User: What chemical problem does this site pose for a binder? The target is a bacterial isochorismatase-like domain-containing protein, and the binder is a 73-residue minibinder.

Target: MQNKSLVVIDIQNDITKNYKEIIDNVNRAIDWAVENEIHVVYIRHYNLSDGTRTFKPNTRGSELVPDMKLVSTNIFEKSKGNALTSEDFADFIRKNNISEFYIAGADAIACVKSTVYNMCKNNYKVTVI

Starting binder: MTRYRALSDDFSDVVAVEDEDGDFSLAPPDGPDEPSGLTVILAVASSDDRDEVELVVRLPDGRLRLVTFKRIR

Model: The site mixes greasy and positively charged side chains across a helix and a strand. The target's helix presents Lys113, Val116, Tyr117, Cys120 and Lys121, while its strand, Lys125 to Val128, offers backbone hydrogen bonds. A binder has to cover the nonpolar surface while accommodating the lysines. All structures and outcomes here are computed, not measured. Each variant is compared with the reference, the best design so far.

User: What happens if the binder changes isoleucine 41 to leucine, valine 44 to isoleucine and leucine 66 to methionine?

Model: Ile41 grazes the target's Lys113, Val44 rests on Tyr117, and Leu66 lies against Tyr117, Cys120 and Lys121. Predicted binding is weaker. No reliable pose emerges, so the responsible mutation is unclear.

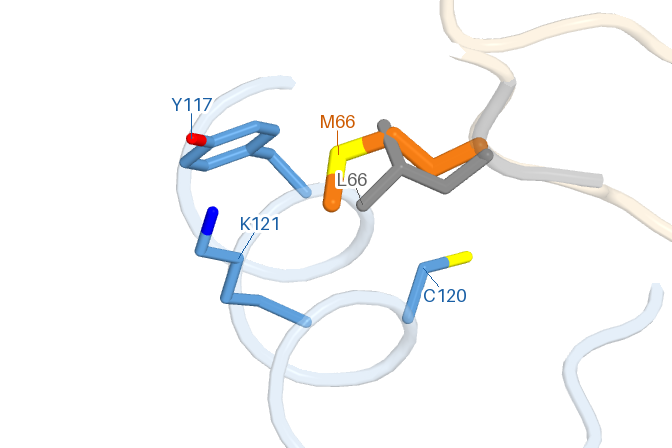
Leucine 66 to methionine, overlaid on the reference pose near Tyr117, Cys120 and Lys121, with the old side chain gray, the new orange and target residues blue. Here and below, any dashes link polar atoms that lie close in one sampled model; the description keeps to bonds found in a majority of the models.

User: What about valine 44 to tryptophan, glutamate 54 to tryptophan and glycine 62 to tyrosine?

Model: Besides Val44's contact, the binder's Glu54 hydrogen-bonds to Tyr117 and forms a salt bridge with Lys121, while Gly62 pairs backbones with the target's Val128. The set is computed to be unfavorable. The pose is uncertain, though three large rings might crowd the interface.

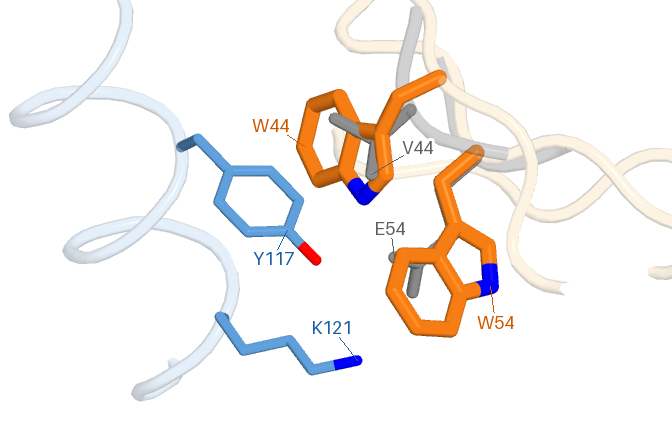
Tryptophans replacing Glu54 and Val44, overlaid near the target's Tyr117 and Lys121.

User: And arginine 63 to glutamate?

Model: Arg63, on the binder's pairing strand, leans against the target's Lys125, bringing two positive charges together. This variant is predicted to bind far better and becomes the reference. Glu63 still rests on Lys125, without a salt bridge, so relief of repulsion may be what helps in this background.

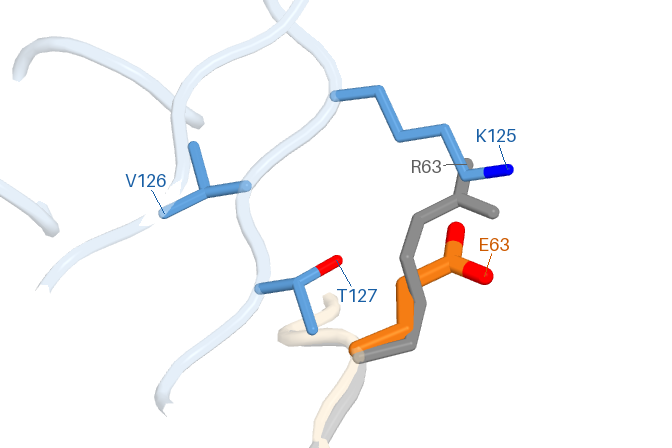
Arginine 63 to glutamate beside the target's Lys125, Val126 and Thr127.

User: How does leucine 66 to aspartate fare?

Model: Leu66 covers Tyr117, Cys120 and Lys121 on the target helix. The mutation is predicted to destabilize the complex greatly, and no dependable pose remains. A short carboxylate probably cannot replace that nonpolar cover and is costly to bury.

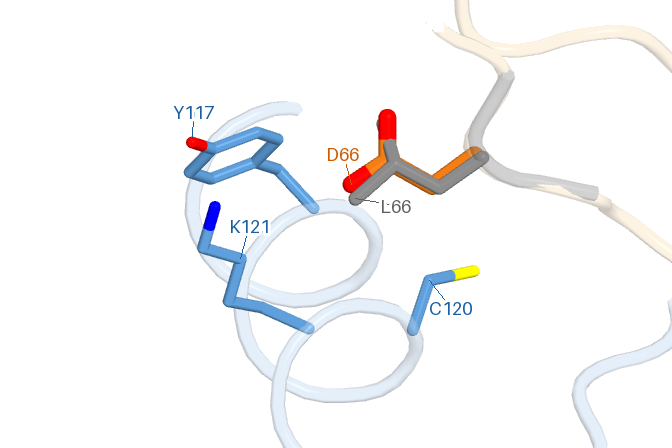
Leucine 66 to aspartate, overlaid near the target's Tyr117, Cys120 and Lys121.

User: What of glutamate 54 to methionine, valine 56 to phenylalanine and glutamate 63 to glutamine?

Model: Glu54 links to Tyr117 and Lys121, Val56 touches Tyr117, and Glu63 touches Lys125. Predicted binding is much weaker, with the docking unresolved. Losing two negative charges near lysines may contribute, as may phenylalanine's bulk.

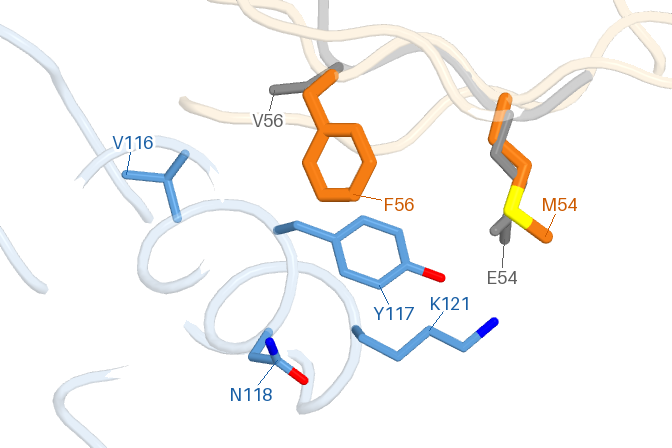
Methionine and phenylalanine replacing Glu54 and Val56, overlaid near the target's Val116, Tyr117, Asn118 and Lys121.

User: And glutamate 54 to phenylalanine alone?

Model: Glu54 lies against Tyr117, hydrogen-bonds to it and pairs with Lys121's charge. The change is computed to be strongly unfavorable. There is no trustworthy pose, but phenylalanine can make neither polar link, which suggests those links matter.

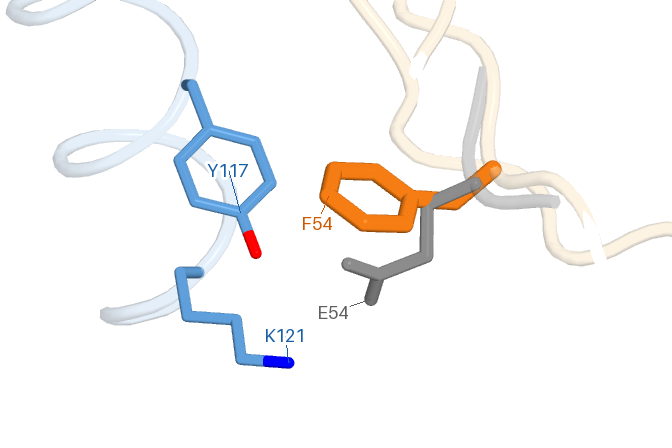
Glutamate 54 to phenylalanine, overlaid near the target's Tyr117 and Lys121.

User: What does leucine 42 to valine do?

Model: The binder's Leu42 sits against Lys113 and Tyr117. Valine is predicted to strengthen binding and joins Glu63 in the reference. Both contacts persist, so they don't explain the gain, though valine's branching near the backbone may suit this strand.

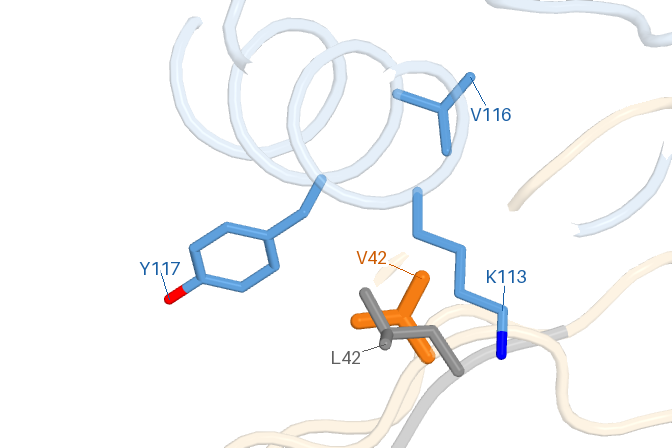
Leucine 42 to valine beside the target's Lys113, Val116 and Tyr117.

User: And proline 35 to leucine?

Model: Pro35 is in a binder loop with no lasting target contact. Predicted binding is essentially unchanged, so the reference stays. Leucine finds no steady partner either.

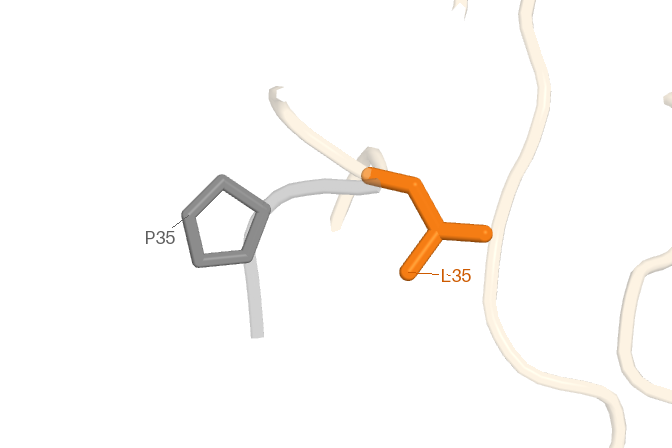
Proline 35 to leucine, with no target residue close enough to draw.

User: How about glutamate 54 to glutamine, glycine 62 to leucine and leucine 64 to valine?

Model: Glu54 holds Tyr117 and Lys121, and Gly62 bonds to Val128's backbone. Leu64 bonds to Val126's backbone and nestles among the target's Val116, Val126 and Val128. The variant is predicted to bind worse. Both backbone bonds survive, and the binder's Ile41 and Arg58 gain contacts with Val128. However, Gln54 keeps only its hydrogen bond and Val64 no longer reaches Val116, losses that probably outweigh the gains.

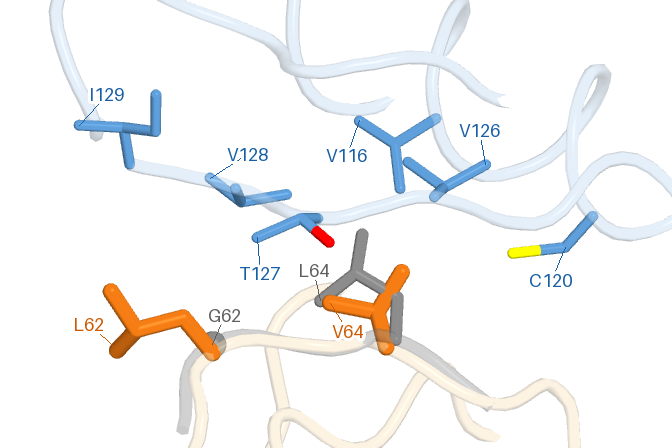
Valine and leucine replacing Leu64 and Gly62, near the target's Val116, Cys120 and Val126 to Ile129.

User: What about aspartate 10 to glutamate?

Model: Asp10, another binder loop residue, has no consistent contact with the target. The mutation is computed to be about neutral and is not kept. Glutamate retains the charge and likewise makes no steady contact.

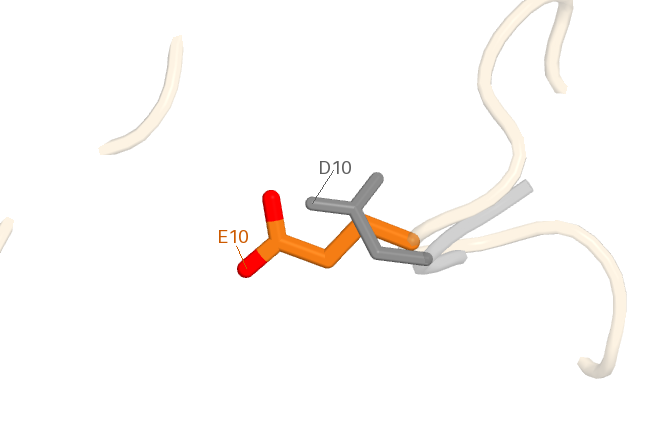
Aspartate 10 to glutamate, with no target residue within drawing range.

User: And valine 42 to alanine?

Model: Val42 meets Lys113 and Tyr117. This is predicted to weaken binding. Alanine keeps Lys113 but loses Tyr117, so with leucine also behind valine, an intermediate size seems to fit best.

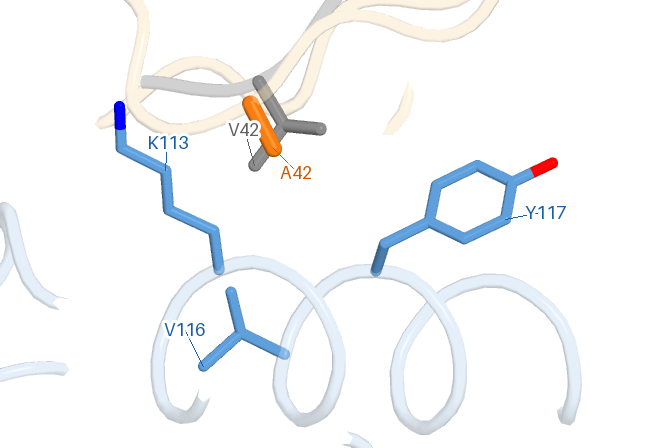
Valine 42 to alanine beside the target's Lys113, Val116 and Tyr117.

User: What comes of glutamate 54 to lysine, glycine 62 to aspartate and leucine 66 to alanine?

Model: Glu54 and Leu66 both engage Tyr117 and Lys121, Leu66 also covers Cys120, and Gly62 pairs with Val128. The variant is predicted to bind far worse, without a settled pose. Lys54 could repel Lys121 and Ala66 could leave a gap, but their shares cannot be separated.

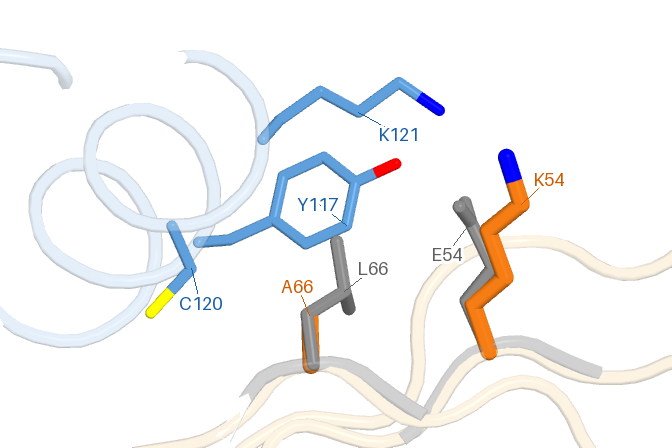
Alanine and lysine replacing Leu66 and Glu54, overlaid near the target's Tyr117, Cys120 and Lys121.

User: And glutamate 54 to arginine, aspartate 61 to serine and leucine 64 to isoleucine?

Model: Glu54 bridges to Lys121, the binder's loop residue Asp61 brushes Thr127, and Leu64 sits among three target valines. Together the mutations are predicted to destabilize the complex greatly. The pose is unreliable, though charge reversal beside Lys121 is again a suspect.

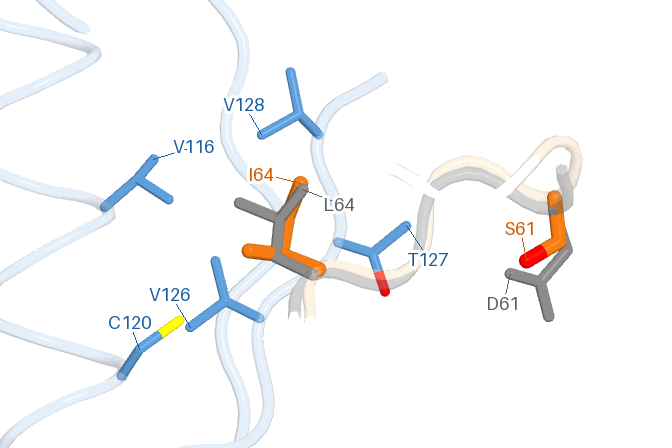
Isoleucine and serine replacing Leu64 and Asp61, near the target's Val116, Cys120 and Val126 to Val128.

User: What about leucine 26 to alanine?

Model: Leu26 lies on a binder strand with no steady target contact. Predicted binding is much weaker. Alanine makes no such contact either, so the interface offers no explanation; leucine may support the binder's own fold.

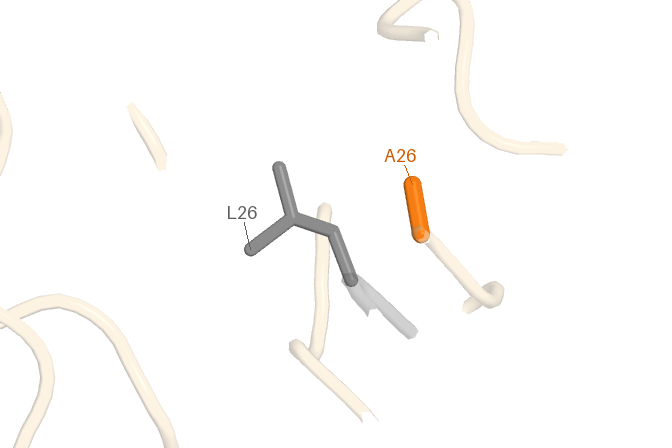
Leucine 26 to alanine, with no target residue near enough to show.

User: How do glycine 31 to asparagine, isoleucine 41 to methionine and glutamate 63 to arginine fare?

Model: The binder's Gly31 is in a loop without steady target contact, Ile41 skims Lys113 and Val116, and Glu63 rests on Lys125. The combination is predicted to stabilize the complex, and all three enter the reference. Met41 now lies against Val128, Asn31 gains no partner, and Arg63 again puts positive charge beside Lys125. The new packing may offset that repulsion, or glutamate's earlier advantage may depend on its surroundings.

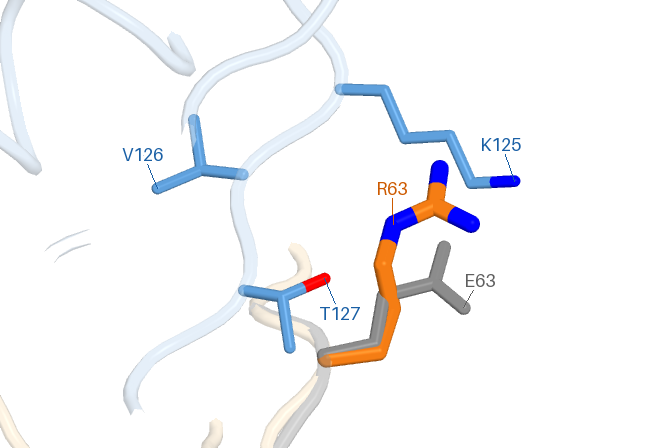
Glutamate 63 to arginine beside the target's Lys125, Val126 and Thr127.

User: And glutamate 54 to glutamine, arginine 58 to alanine and leucine 66 to phenylalanine?

Model: Glu54 and Leu66 hold the target helix around Tyr117 and Lys121, while the binder's Arg58 just reaches Val128. This set is computed to be very unfavorable, with no credible pose. The lost salt bridge and an oversized ring are both possible causes.

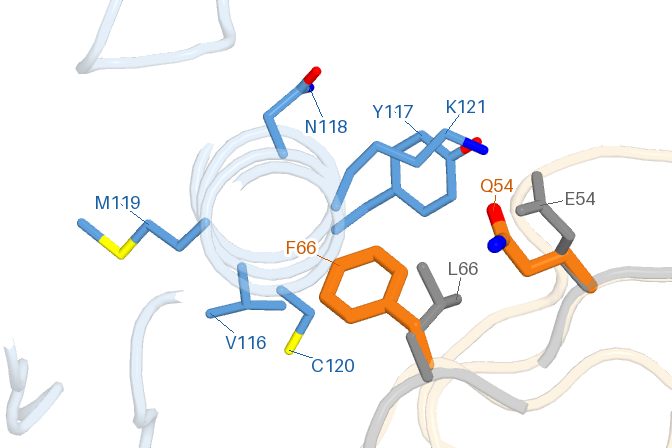
Phenylalanine and glutamine replacing Leu66 and Glu54, overlaid near the target's Val116 to Lys121.

User: What does methionine 41 to valine do?

Model: Met41 packs against the target's Val128. With valine, predicted binding is weaker. It loses Val128 and only grazes Lys113 and Val116, much as isoleucine does, suggesting that methionine's reach is useful.

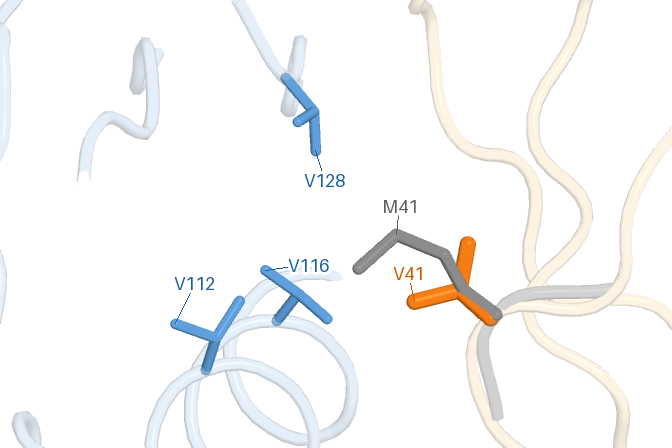
Methionine 41 to valine near the target's Val112, Val116 and Val128.

User: Which design comes out best, and what does this target want?

Model: The best carries Asn31, Met41 and Val42, with Arg63 as at the start. It is predicted to bind far better than the starting design, in a confidently modelled pose.

Final binder: MTRYRALSDDFSDVVAVEDEDGDFSLAPPDNPDEPSGLTVMVAVASSDDRDEVELVVRLPDGRLRLVTFKRIR

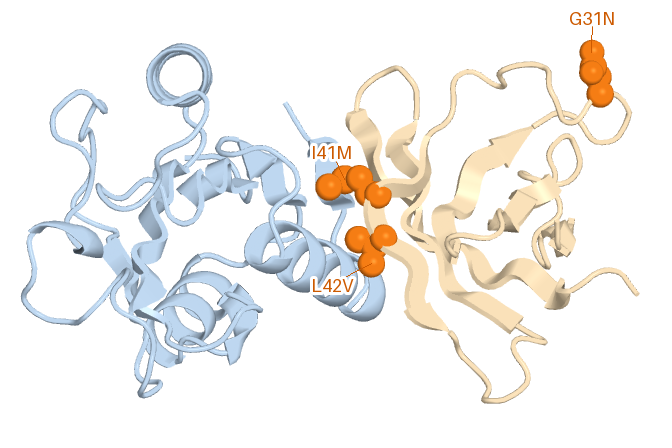
The final complex, with the target pale blue, the binder pale orange and side chains differing from the start as orange spheres.

The predictions favor a binder strand that pairs through Gly62 and Leu64 with the target's Val128 and Val126, backed by well-fitted nonpolar side chains. Leu64 sits among the target valines, Met41 reaches Val128, and Val42 meets Lys113, its only packing partner in the final model. Val44, Val56 and Leu66 surround Tyr117, while Glu54 bonds to both Tyr117 and Lys121. Every variant lacking Glu54 is predicted to bind worse, although only phenylalanine is tried alone.

Position 63 is less settled: glutamate is favored as a single change, yet the best design has arginine. The predictions argue against removing the negative charge at 54, placing aspartate at 66, shortening Met41 or Val42, and trimming Leu26, even though it lies outside the interface.